Mutating a nanobody against a Tetrasphaera VapC toxin

The target is a VapC family toxin from a type II toxin-antitoxin system of Tetrasphaera.

Target sequence: MIIETSALVSILLDEPESVRLTRAVSTANRRWLSVANYVEASVVLQRRFGTARLADVDRLCTALQISIRSVTPRMGDLAVQAHVRYGQGSGHPAGLNFGDCFAYALAMDSGQPLLFVGRDFARTDVPAAAW

Starting nanobody, numbered sequentially along the chain: QVQLQQSGGGLVQAGGSLRLSCAASGRTSSIFFTGWFRQAPGKEREFVGGIVVSDGKATYADSVRGRFTISRDDAKATVYLQMNSLKPEDTAVYYCATLRVYRVRGIRIYELIWGQGTQVTVSS

In silico complex, binder last:
Amino acid sequence: MIIETSALVSILLDEPESVRLTRAVSTANRRWLSVANYVEASVVLQRRFGTARLADVDRLCTALQISIRSVTPRMGDLAVQAHVRYGQGSGHPAGLNFGDCFAYALAMDSGQPLLFVGRDFARTDVPAAAW
Amino acid sequence: QVQLQQSGGGLVQAGGSLRLSCAASGRTSSIFFTGWFRQAPGKEREFVGGIVVSDGKATYADSVRGRFTISRDDAKATVYLQMNSLKPEDTAVYYCATLRVYRVRGIRIYELIWGQGTQVTVSS
Repeated sequence: MIIETSALVSILLDEPESVRLTRAVSTANRRWLSVANYVEASVVLQRRFGTARLADVDRLCTALQISIRSVTPRMGDLAVQAHVRYGQGSGHPAGLNFGDCFAYALAMDSGQPLLFVGRDFARTDVPAAAW
Repeated sequence: QVQLQQSGGGLVQAGGSLRLSCAASGRTSSIFFTGWFRQAPGKEREFVGGIVVSDGKATYADSVRGRFTISRDDAKATVYLQMNSLKPEDTAVYYCATLRVYRVRGIRIYELIWGQGTQVTVSS
């Protein structure tokens, strides 16, 4: 299972979906997070709370046994292709942002389903994790 | 505020069975999930399987599916790993871990607590 920013932030901010998302993550066979999405989620918390909650990202990754994965050159190439096909300004309704493209790349490169909240990834060919 | 005591394990011949226990004490109402993990010498710790407290639904790693069963006794706050058709490849230290979920001043806290580990050795 690939976890990305929308799912991770939903858990961190105690959104209504947080319990269902935590269940899905806890019962997954593998739990990977692109380092790009780790940075993106940390920036979301920093913008909203300053530095007070930055440690919560690392604590949550540890508690849920989430492995943070580096971005390889191959995944960088896949992320560029994702932006060409589904990115903002491509004309495609998915409208993936910069961070979304790395989550897409990790999911496609690993063959693992992507755990996300919202509509953007649902409009792509990425396999979706149930939650 | 949660402590885990593991029991079971030991030496068994290939094809045999063992049952591991993970007994929780303290504020056990905060337990969301209990998982089993194993680590063989020179290898990374790997997920074996786990159970969500609220619905009792168990999940298993592919390597043990159909051979291992997770169950629980709520009265004893204990989770069991029944290991059948054991193979030499199952030789490892087995750990239980609980994910606690609770609130402090309205903030949801996630905490992973580990048991002490139990050796399982499967001889050919």

All structures and binding outcomes here are computed predictions, and none has been tested by experiment.

Design 1. The starting nanobody is the first template, meaning the best design so far. Its CDR3 residue L112 rests against target A63 and Q65. What does L112M do?

Result: The design is predicted to bind more weakly, so the template stays. Methionine only grazes target A63, which suggests that a flexible, unbranched chain fits this patch less well than leucine.

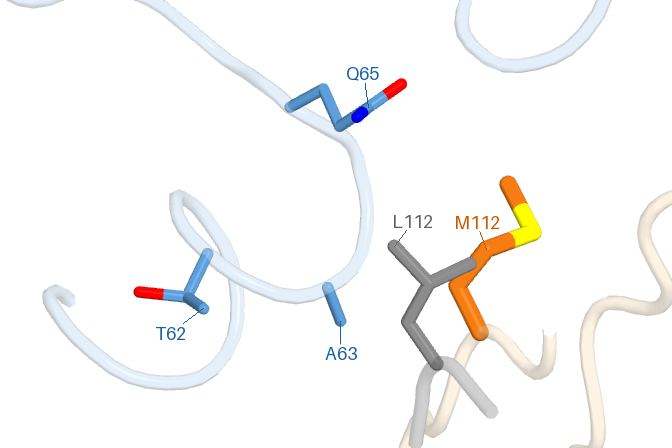
L112M beside target T62, A63 and Q65, with the old side chain gray, the new one orange and target residues blue. The close-ups each come from a single predicted structure, whose polar contacts are dashed; the text goes by what most predictions agree on, which may be fewer bonds.

Design 2. Binder K57, in CDR2, has no stable contact with the target. How does K57I fare?

Result: It is predicted to impair binding and is dropped. Isoleucine finds no partner either. Contacts elsewhere are both gained and lost, leaving no clear explanation.

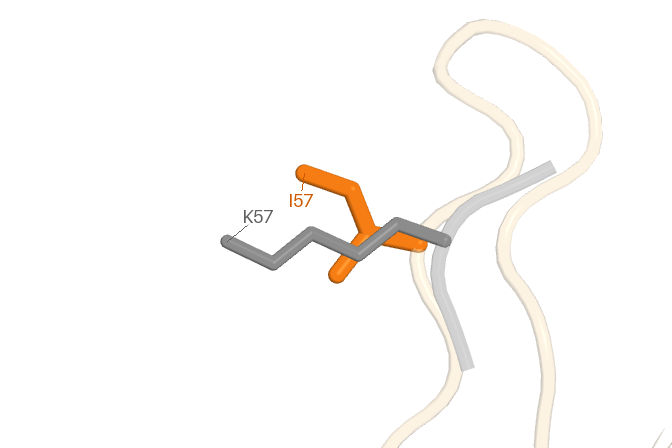
K57I, with the old binder laid onto the new pose and no target residue near enough to draw.

Design 3. Binder R100, in CDR3, also lacks a lasting target contact. What follows from R100L?

Result: Predicted binding weakens, and the template is unchanged. Leucine does not engage the target. Binder S54 loses its hydrogen bond to target R23, though the link to the mutation is unclear.

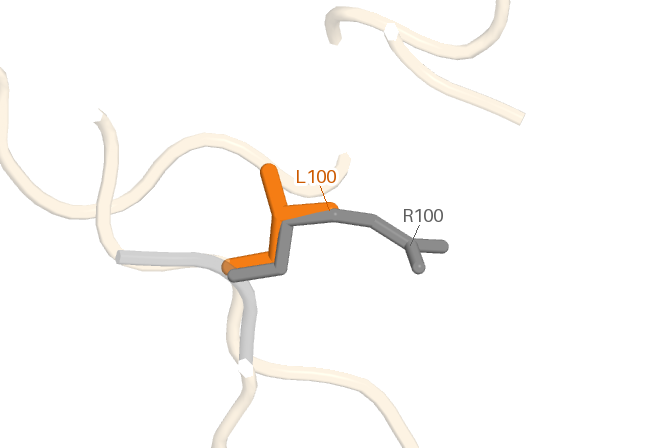
R100L, with no target residue close enough to show.

Design 4. In CDR1, binder F32 lies against target V19, T22 and R23, while binder D55 in CDR2 forms a salt bridge with that arginine. What is the effect of F32I+D55N?

Result: Predicted binding is about the same, and neither mutation is kept. Isoleucine only brushes target V19, and neutral asparagine loses the salt bridge. The nanobody shifts and pairs its E44 with target R30, which may compensate.

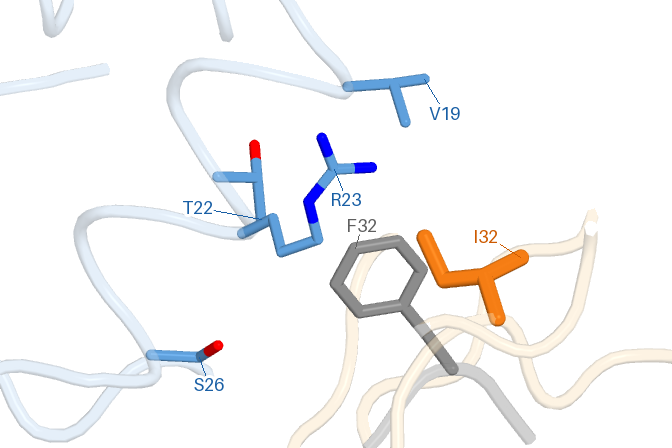
F32I with target V19, T22, R23 and S26.

Design 5. Binder I109, in CDR3, makes no persistent target contact. What happens with I109W?

Result: The design is predicted to bind far more tightly and becomes the template. Tryptophan lies against target D56 and R59, probably because its broad ring reaches a surface that isoleucine cannot. The pose also changes, bringing binder F37 onto target T27 and binder E44 into a salt bridge with target R30.

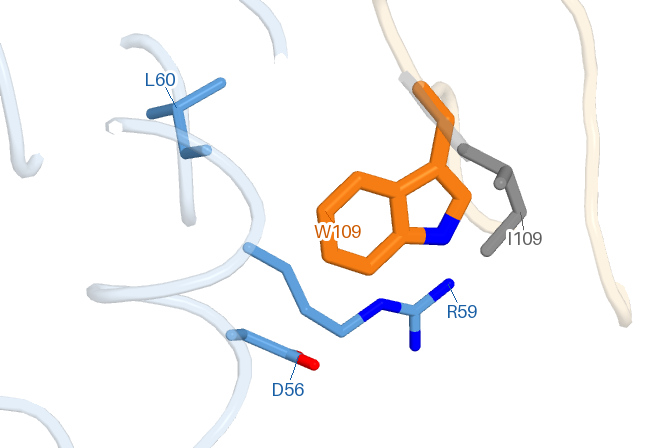
I109W with target D56, R59 and L60.

Design 6. In the W109 template, binder K57 still has no regular partner on the target. What does K57I do here?

Result: It is predicted to impair binding greatly and is discarded. Isoleucine just skims target R23, while binder F33 and F37 lose their contacts with target R23 and T27, respectively. Lysine may help indirectly, as a charged side chain suits an exposed site.

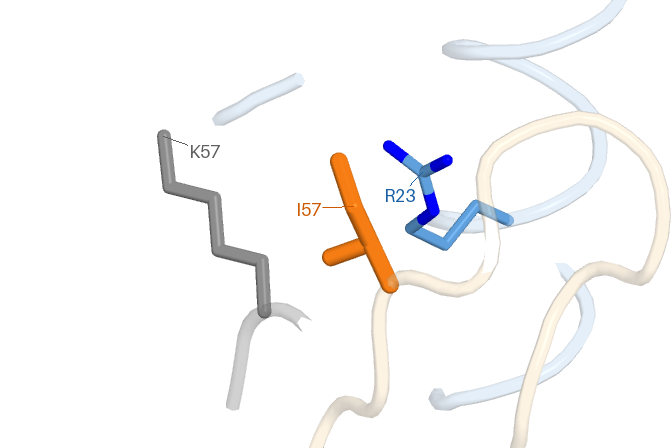
K57I with target R23.

Design 7. In CDR3, binder R105 has no stable target contact, while binder L112 now touches target S26 and hydrogen-bonds through its backbone to target A63 and Q65. How does R105D+L112I compare?

Result: Much weaker binding is predicted, so the template stands. No reliable bound arrangement emerges, and the charge reversal cannot be separated from the change in side-chain shape.

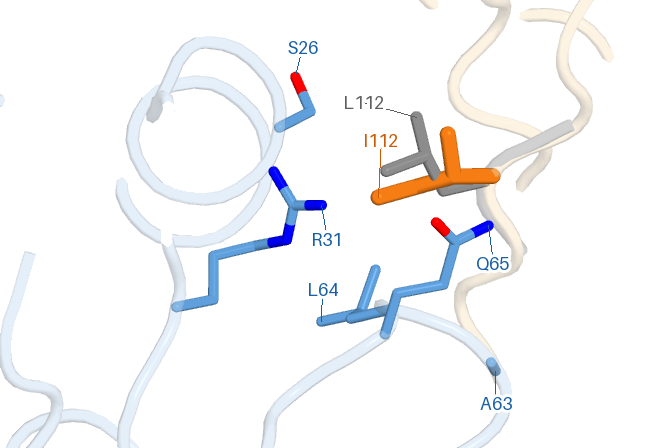
L112I, laid onto the earlier design's pose, with target S26, R31, A63, L64 and Q65.

Design 8. Binder Y110, in CDR3, sits against target I11, S18, V19 and T22 and hydrogen-bonds to that serine. Binder L112 meets target S26, A63 and Q65. What comes of Y110R+L112F?

Result: The pair is predicted to impair binding severely and is not kept. The nanobody cannot be placed with confidence. A charge on a partly nonpolar patch, a bulky ring at binder position 112, or both could be responsible.

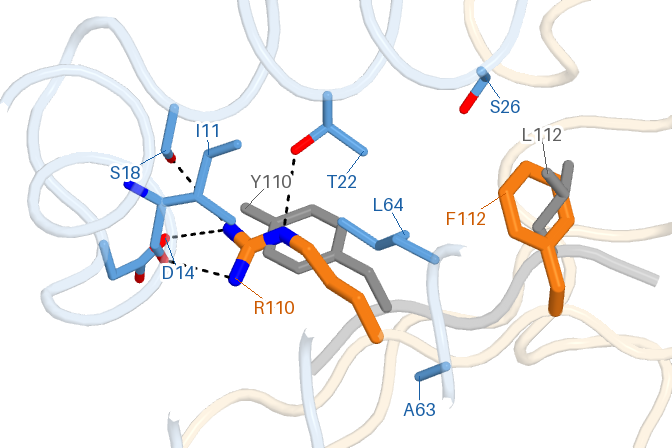
Y110R+L112F with target I11, D14, S18, T22, S26, A63 and L64.

Design 9. Binder R100 remains without a steady target partner. What does R100L do alongside binder W109?

Result: This design is predicted to bind far more weakly and is set aside. Leucine makes no lasting contact, but binder L99, R108 and Y110 lose packing against target R23, V19 and S18, respectively. The mutation may disturb how this version of CDR3 sits.

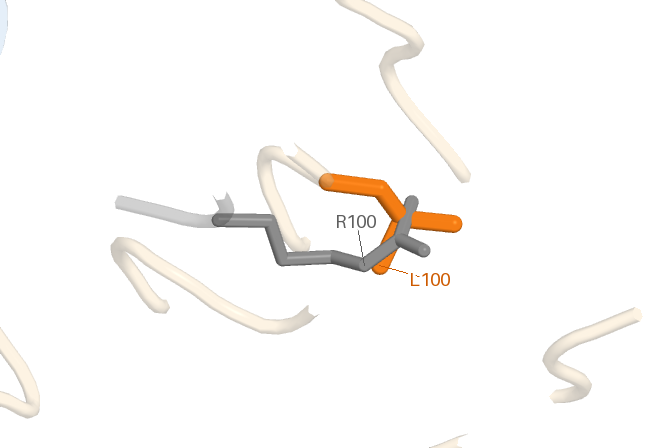
R100L, with no target residue within drawing range.

Design 10. Binder A58, in CDR2, does not consistently touch the target. What is expected of A58P?

Result: Predicted binding falls sharply, and alanine stays. There is no dependable pose to explain why, although proline restricts the backbone and might do so unfavorably in this template.

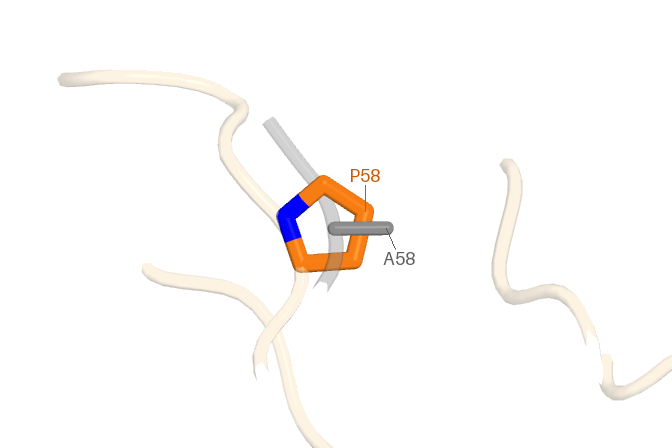
A58P, with no target residue near enough to show.

Design 11. Binder F33 in CDR1 contacts target R23 and T27, binder V52 in CDR2 contacts target R23, and binder L112 meets target S26, A63 and Q65. How does F33L+V52I+L112K fare?

Result: It is predicted to bind much more weakly, and all three mutations are dropped. No trustworthy pose is found. Placing a charged lysine in the interface may be costly, but no mutation can be blamed individually.

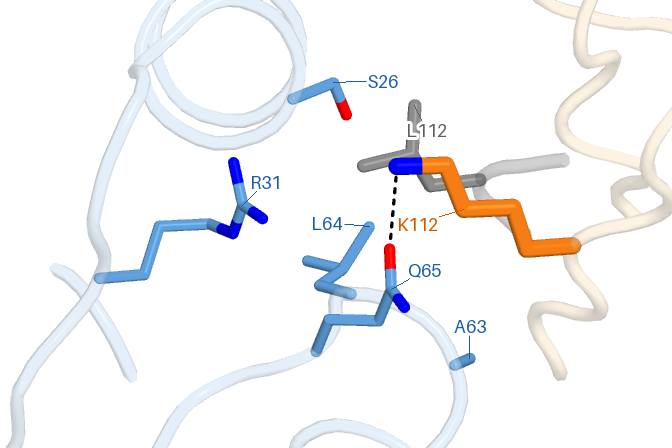
L112K with target S26, R31, A63, L64 and Q65.

Design 12. Binder L112 still touches target S26, with backbone hydrogen bonds to target A63 and Q65. What does L112M do in this template?

Result: A large loss of binding is predicted, so leucine remains. Methionine rests on target A63 alone, and the nanobody moves, breaking the salt bridge between its E44 and target R30. Again, an unbranched chain seems a poor fit.

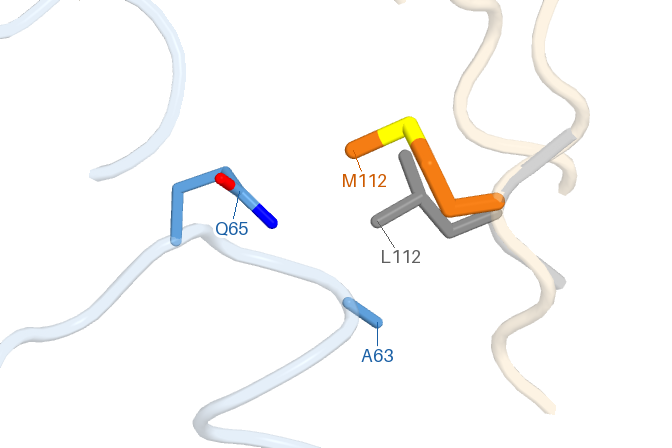
L112M with target A63 and Q65, the old binder laid onto the new pose.

Design 13. Binder F33 lies on target R23 and T27, binder W109 on target D56 and R59, and binder L112 meets target S26, A63 and Q65. What follows from F33S+W109I+L112I?

Result: The combination is predicted to improve binding and becomes the template. Binder S33 scarcely reaches target S26 and the restored I109 has no stable contact, but binder I112 nestles against target T62, A63 and Q65. In the shifted pose, the binder's framework residues F37 and F47 meet target Q65 and A28, respectively. Smaller side chains may permit this new seating, though the credit belongs to the set.

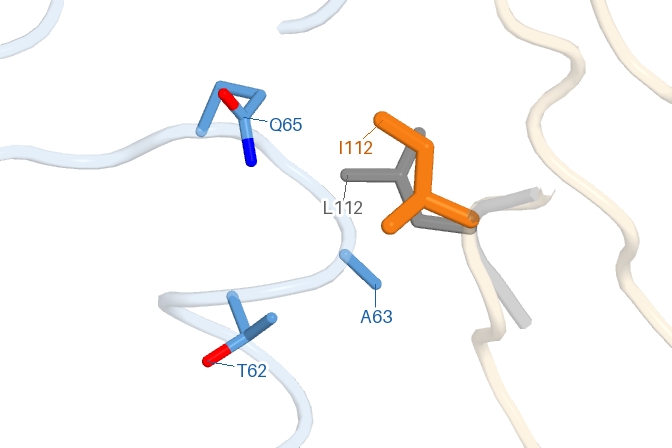
L112I with target T62, A63 and Q65, the old binder laid onto the new pose.

Design 14. Binder Y110 now lies against target I11, T22 and L60. What is the effect of Y110K?

Result: The design is predicted to bind far more weakly, so tyrosine stays. Lysine forms a salt bridge with target D14, hydrogen-bonds to the backbone of target I11 and touches target T22, but it loses target L60 and the pose shifts. The new polar bonds apparently cannot replace a ring covering nonpolar side chains.

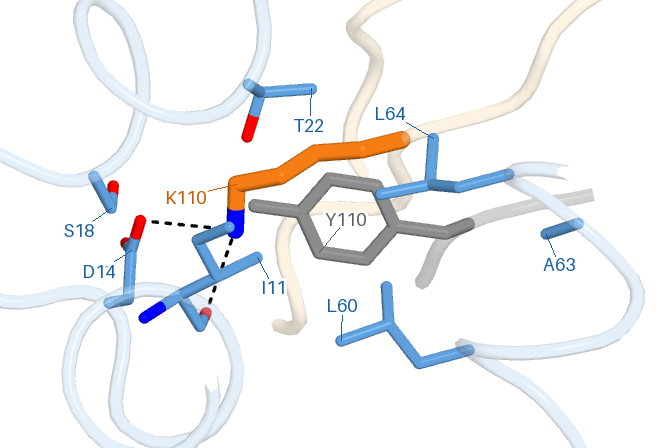
Y110K with target I11, D14, S18, T22, L60, A63 and L64.

Design 15. Binder I112 contacts target T62, A63 and Q65. What happens with I112F?

Result: It is predicted to impair binding greatly and is rejected. No convincing pose is available to inspect, but the rigid ring is plausibly too bulky for this spot at the end of a target helix.

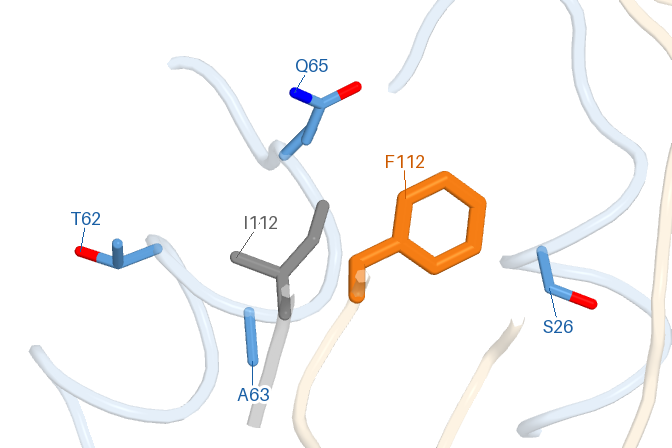
I112F with target S26, T62, A63 and Q65.

Design 16. Neither A58 nor R100 of the binder holds a steady target contact in the current template. How does A58P+R100L fare?

Result: The design is predicted to bind more tightly and becomes the template. Neither new residue engages the target, so contacts do not explain the gain. Each mutation was unfavorable alone in an earlier template, and the reversal could reflect their pairing or the changed background.

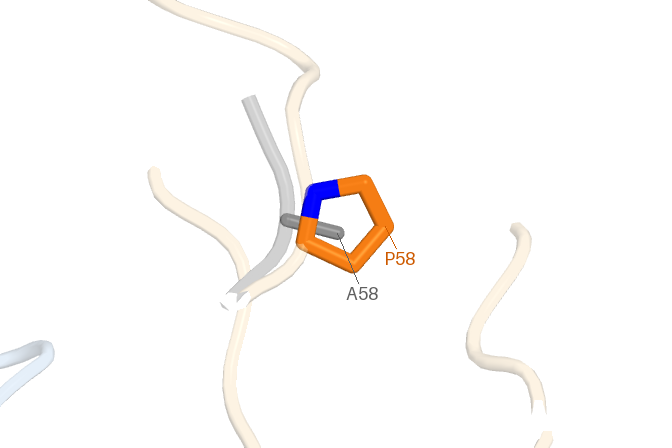
A58P, with no target residue close enough to draw.

The best design overall is design 16, which carries F33S+A58P+R100L+L112I. It is predicted to bind far more tightly than the starting nanobody, with a confidently modelled interface.

Final sequence: QVQLQQSGGGLVQAGGSLRLSCAASGRTSSIFSTGWFRQAPGKEREFVGGIVVSDGKPTYADSVRGRFTISRDDAKATVYLQMNSLKPEDTAVYYCATLLVYRVRGIRIYEIIWGQGTQVTVSS

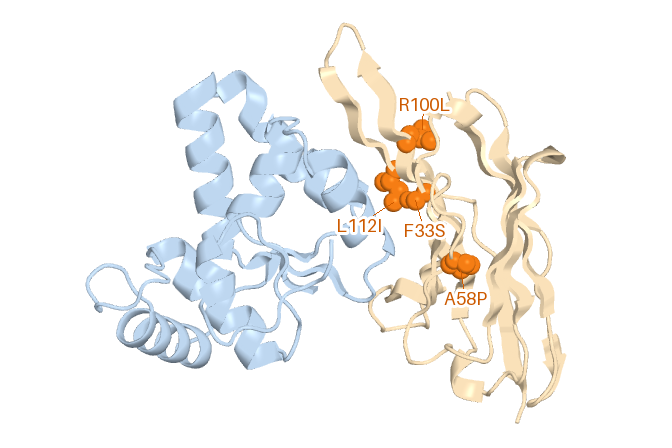
The final complex, with the target pale blue, the binder pale orange and side chains that differ from the start as orange spheres.

The predictions favor an aromatic residue at binder position 110, where tyrosine covers target I11, T22 and L60, and a branched aliphatic one at 112, against target T62, A63 and Q65. Nearby, binder L99 adds nonpolar contact with target A63 and L64, while binder W114 and R45 hold target Q65. Binder F47 and T59 meet the target around T27.

Charges are matched in the final model: binder R103 and R108 pair with target D14, and binder D55 pairs with target R23, which binder F32 and V52 also flank. Binder F32 and D55 may be replaceable, since changing them together leaves predicted binding similar in the starting template. Tryptophan at binder position 109 helps that template, but the best design does without it.

The predictions argue against lysine, and possibly arginine, at binder position 110, methionine or phenylalanine at 112, and isoleucine at 57. They support binder S33, P58 and L100 only in combination, so these should be reassessed in any other template.